Student: The target is a thioesterase family protein from Pseudomonadota.

Target sequence: MTIDAPLCLYRTAVKPEWLDYNGHMNEAYYVLIFSKSTDEFMDYAGQDADYRERTNTSIYTLETHVMYLQEVSEGEAVRVETQLLGFDAKRYRLFHHMYHEGTGDLLATGEHMLVHVDMSGPKSAPFPDALMEKLAAIRAAHANLPLPKQAGRSISLPGERA

Starting binder: GRLRDSPLVVRRRPDDGAGALLAIIESRDSEEAEQWARAAREILETSPQNYRIVLKYTDEAGRIRYLDVNRDVTYPSEPDWAQ

Tutor: Nothing here is measured in a lab: every structure is computed, and every effect is judged from a model's assessment of the interface.

Student: What does R12E do to the binder?

Tutor: Predicted binding is essentially unchanged, so the starting design stays. With either charge at this first-strand position, the model cannot place the binder with confidence.

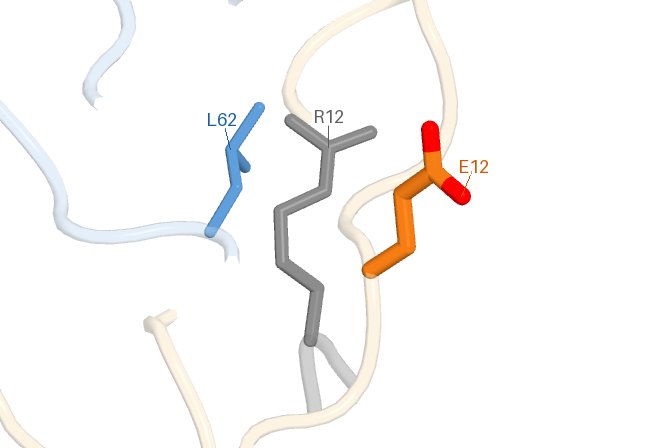
R12E near target L62, with the old binder overlaid on the new pose, the old side chain gray, the new one orange and the target blue. Each close-up shows one of several predicted models, with close polar atoms joined by dashes; a bond that most other predictions lack is treated as absent in the text.

Student: And R12F?

Tutor: It is predicted to boost binding greatly, and becomes the current lead. A defined pose appears, with F12 resting against target T61 and L62 and forming a backbone hydrogen bond with L62. An aromatic ring probably covers this strand surface better than either charged side chain.

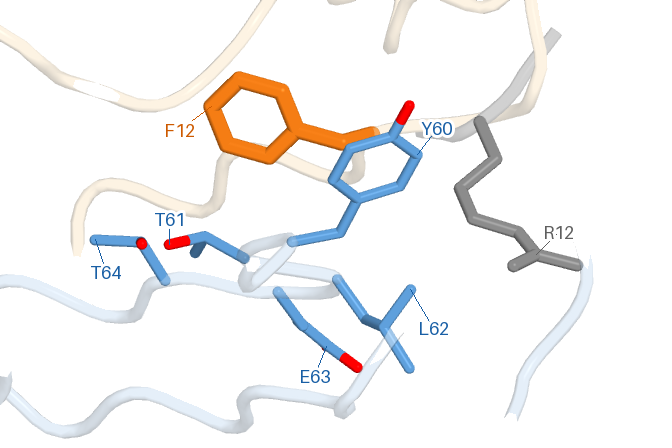
R12F beside target Y60 through T64.

Student: What about E32W, in the first helix?

Tutor: That mutant is less likely to bind, by the model, and is dropped. E32 sits near the like charge of target E27, whereas tryptophan packs against E27 and hydrogen-bonds to it. That looks favorable, so the contacts leave the loss unexplained.

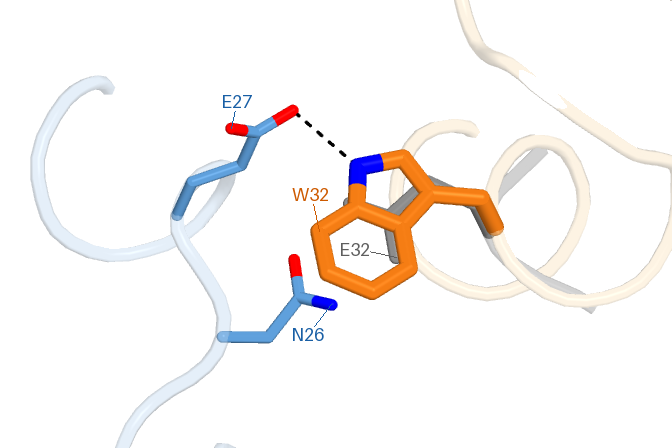
E32W with target N26 and E27.

Student: How do E42R and I43L fare together?

Tutor: They are predicted to diminish binding, so neither stays. In the same helix, R42 still touches target L32 but loses glutamate's salt bridge to target K36. L43 only grazes target L32 and S35, where isoleucine fits snugly. Either loss could outweigh the contacts gained elsewhere.

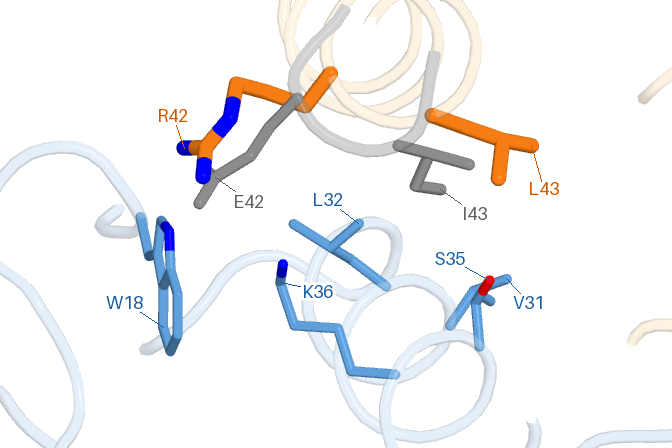
E42R and I43L near target L32, S35 and K36.

Student: What happens with A39K?

Tutor: The model finds binding far less likely, and the current lead stands. Helical A39 nestles against target A28 and Y29, and with lysine there is no reliable pose. A long, charged side chain probably lacks room.

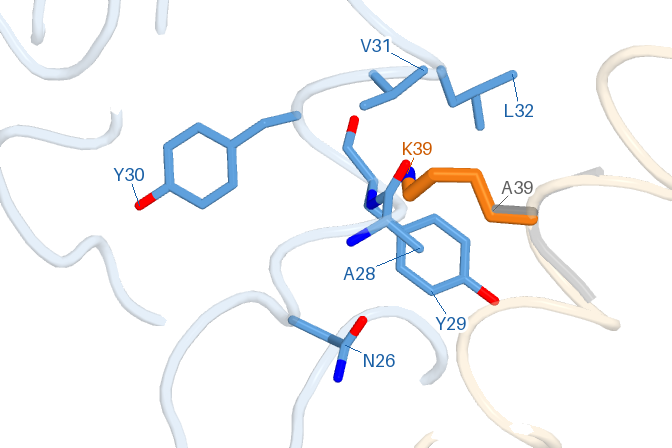
A39K laid onto the earlier pose, near target A28 and Y29.

Student: And R11D, back on the first strand?

Tutor: It is predicted to diminish binding sharply, and is discarded. R11 packs against target E63 and forms a salt bridge with it, while aspartate merely brushes target L62. Binder F12 also loses its backbone bond to L62, suggesting that the charge reversal disturbs the strand pairing.

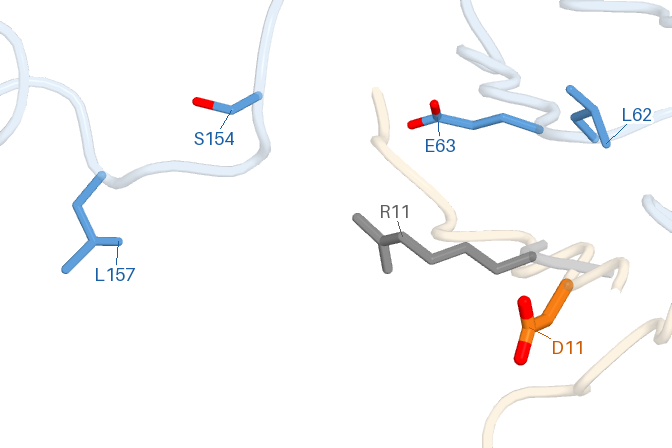
R11D with target L62 and E63.

Student: What about Q35E with E42A?

Tutor: This mutant is much less likely to bind, by the model, and is set aside. Helical Q35 packs against target N26 and hydrogen-bonds to the backbone of target L19, while E42 pairs with target K36. Glutamate lacks glutamine's hydrogen-bond donor and alanine cannot form a salt bridge, so either may explain why the pose becomes uncertain.

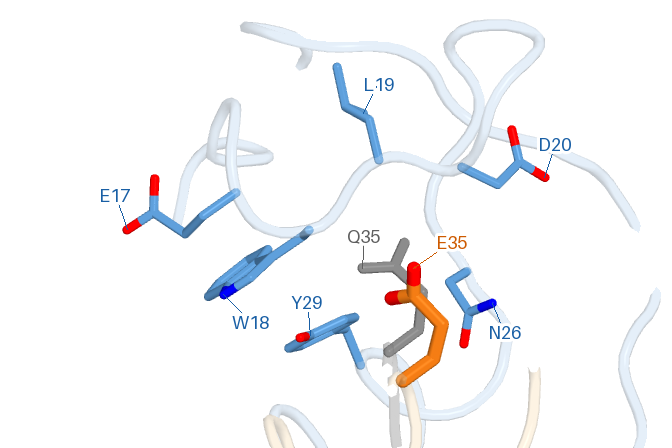
Q35E near target L19, N26 and Y29.

Student: How about V9N, G19Y and Q35W?

Tutor: Predicted binding falls steeply, and none is kept. Y19, on the second strand, retains a backbone bond to target Y60 and reaches target P122. W35 trades its hydrogen bond for broad packing, including target W18 and Y29. But N9 loses valine's contact with target H65, and binder P7, L8 and V10 lose contacts too. The loosened first strand may be the cost, though no mutation is isolated.

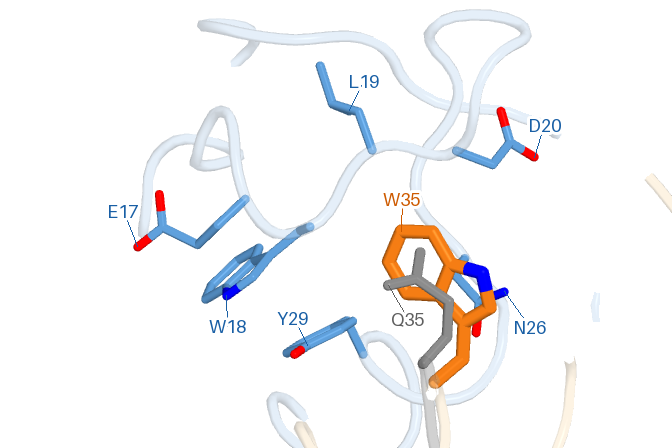
Q35W among target W18, L19, D20, N26 and Y29.

Student: What do L21F, W36E and T46R do?

Tutor: They are predicted to diminish binding greatly, and are rejected. Second-strand L21 lies against target Y60 and T61, helical W36 covers target E27, A28 and V31, and T46 skims target K36 and D39. The mutant has no dependable pose. Replacing a large ring with an acid beside E27 is one plausible cause.

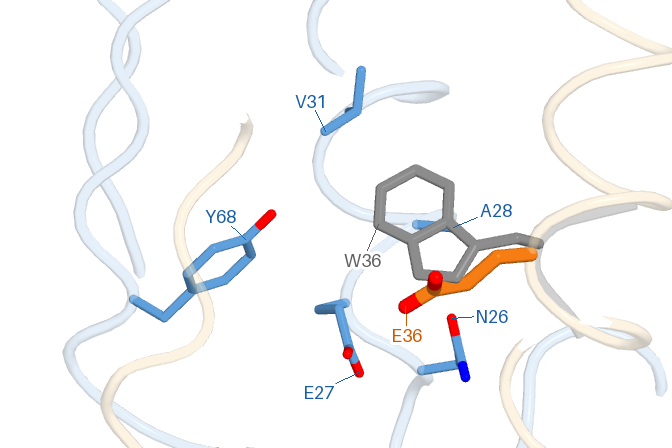
W36E near target E27, A28 and V31.

Student: And W36N with Q49T?

Tutor: By the model, binding is far less likely, so the current lead holds. The pose again becomes uncertain. Asparagine cannot cover as much as tryptophan, and threonine may be too short to replace loop residue Q49, which packs against target I59 and Y60 and hydrogen-bonds to T61's backbone and side chain.

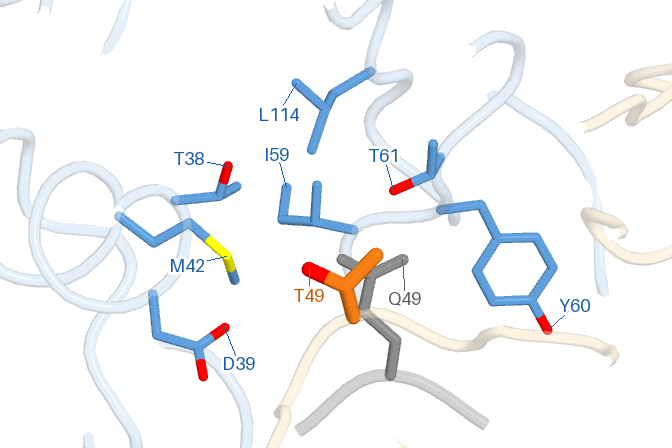
Q49T near target I59, Y60 and T61.

Student: What does R4P do?

Tutor: It is predicted to boost binding, giving a new current lead. Proline in this loop gives up a salt bridge with target E27 but still packs against E27 and Y68. Binder L3 and W36 gain contacts with E27, and binder L8 with target V66. A stiffer loop may help its neighbors settle.

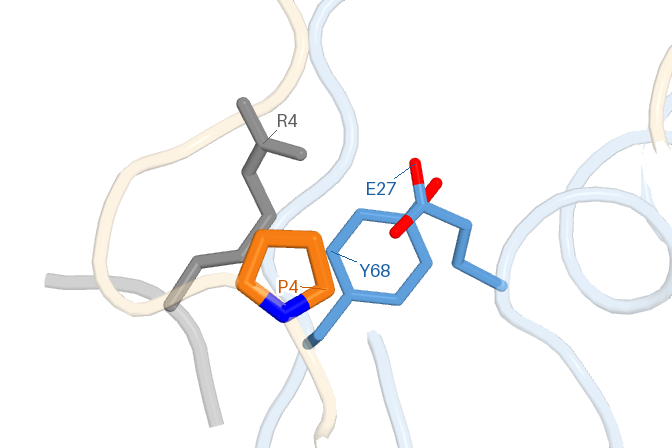
R4P with target E27 and Y68.

Student: And R38L, in the first helix?

Tutor: The model sees about the same chance of binding, so R38 stays. Arginine only grazes target E17 and Y29, and leucine grazes just Y29. Binder Q35 gains packing against Y29, but position 38 itself seems peripheral.

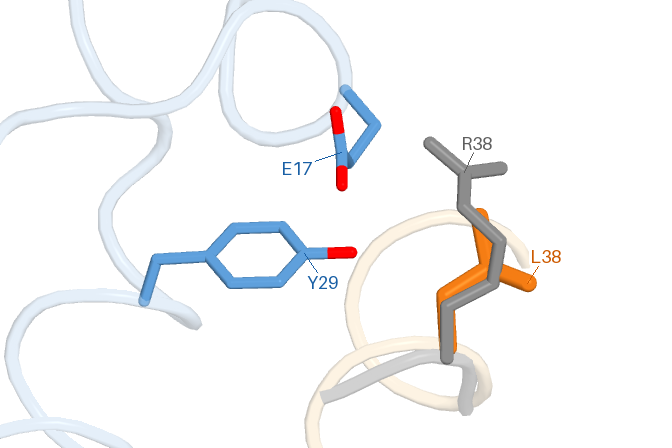
R38L near target E17 and Y29.

Student: What about P7A with F12R?

Tutor: The pair is predicted to diminish binding severely, and is dropped. Loop residue P7 packs against target M67, which alanine hardly reaches, and binder L3 and P4 lose their packing too. R12 keeps the backbone bond to target L62 and touches Y60 and T61, so that bond does not require phenylalanine. The blame cannot be divided between the mutations.

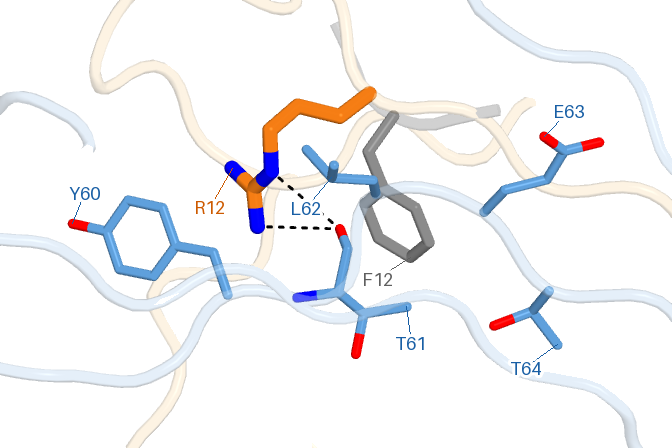
F12R beside target Y60 through T64.

Student: How does A39P fare?

Tutor: It is less likely to bind, by the model, so alanine remains. Proline still packs against target A28 and Y29, but binder P48 loses its backbone bond to target S58. Proline may distort the helix, since it lacks a backbone hydrogen-bond donor.

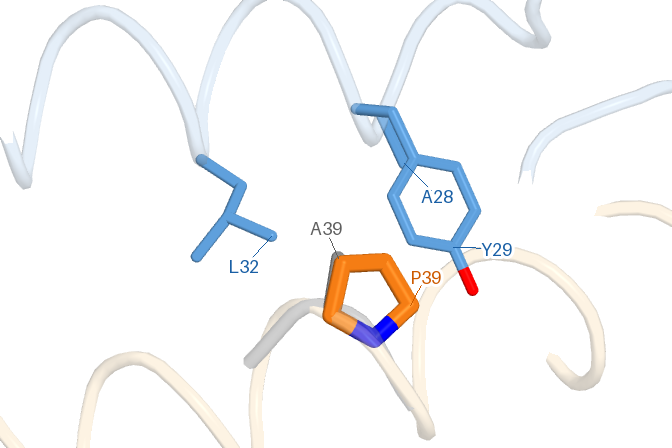
A39P with target A28, Y29 and L32.

Student: And D15S with Q35M?

Tutor: Together they are predicted to boost binding, and this mutant becomes the current lead. Position 15, on the first strand, has no lasting target contact either way. M35 gives up the bond to target L19 but packs against N26 and Y29, and binder A39 gains a backbone bond to Y29. Flexible, nonpolar methionine may suit that ring, though D15S could contribute. Binder P48 loses its S58 bond here too, so that loss alone is unlikely to explain A39P.

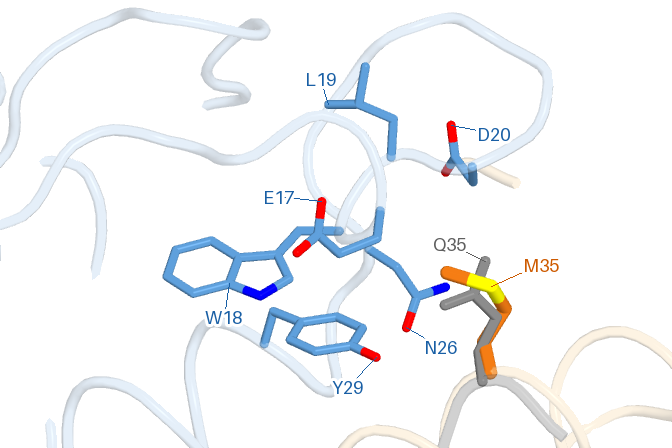
Q35M near target L19, N26 and Y29.

Student: What about V10I, N50P and I64T?

Tutor: The model rates this mutant more likely to bind, so it takes over as the current lead. I10 keeps the backbone bond to target T64, loop residue 50 still packs against target Y60, and binder position 64, on the fourth strand, makes no stable target contact. Binder Q49 gains packing against target T61, while G19 loses its bond to Y60. Proline may steady the loop, but the contacts single out no cause.

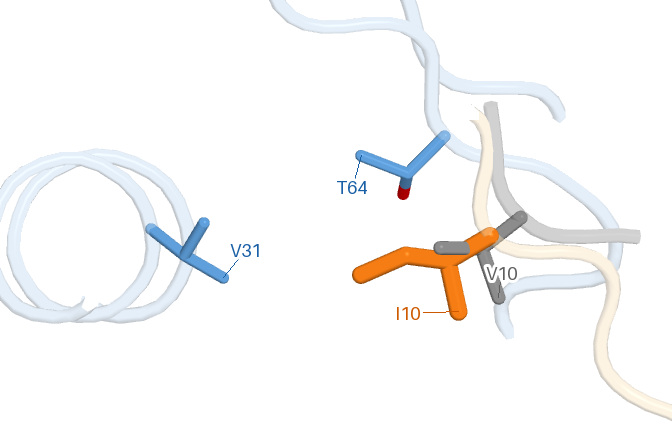
V10I with target V31 and T64.

Student: And G19P with A39E?

Tutor: They are predicted to diminish binding drastically, and neither is kept. G19 only skims target Y60 and P122, whereas A39 sits tight against target A28 and Y29. No trustworthy pose remains. Glutamate may crowd that spot, as lysine seems to, or proline may strain the second strand.

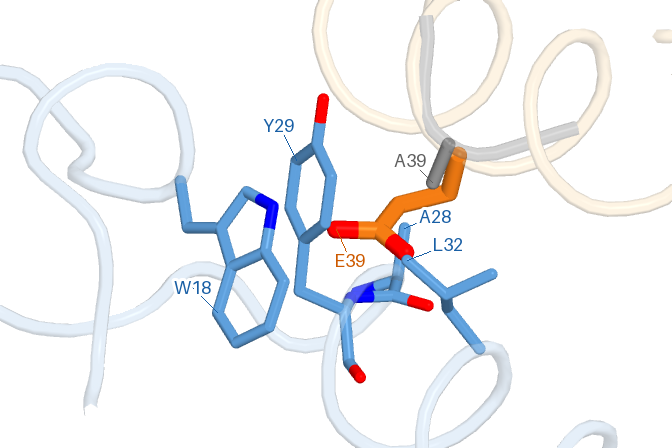
A39E laid onto the earlier pose, near target A28, Y29 and L32.

Student: Which design is best overall?

Tutor: The one carrying R4P, V10I, R12F, D15S, Q35M, N50P and I64T. It has a confidently modelled interface and is predicted to be far more likely to bind than the start.

Final binder: GRLPDSPLVIRFRPSDGAGALLAIIESRDSEEAEMWARAAREILETSPQPYRIVLKYTDEAGRTRYLDVNRDVTYPSEPDWAQ

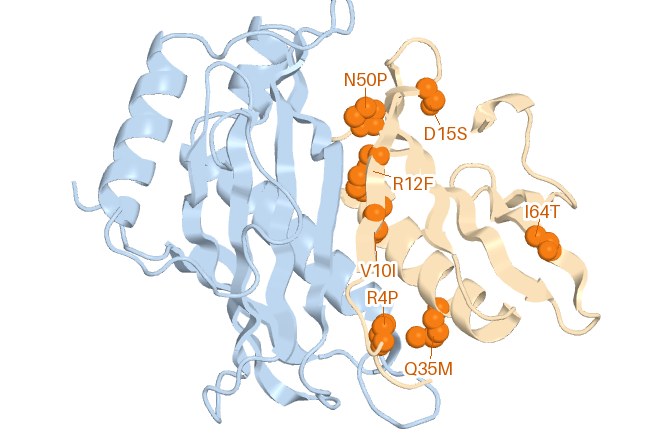
The final complex, with the target pale blue, the binder pale orange and side chains that differ from the start as orange spheres.

Student: So what does this target want from a binder?

Tutor: The predictions favor a strand whose positions 8, 10 and 12 pair through the backbone with target V66, T64 and L62. It does best with an aromatic ring at 12 and a positive charge at 11, facing target E63. Before it, proline at 4 packs against target E27 and Y68.

Along the helix, they favor small alanine at 39, against target A28 and Y29. With less certainty, because these change only in combinations, they favor methionine at 35, tryptophan at 36, isoleucine at 43, and glutamine at 49 to hydrogen-bond with target T61.

They argue against an acid at 11, tryptophan at 32, and long, charged side chains or proline at 39. Extra contacts at one position do not guarantee better predicted binding.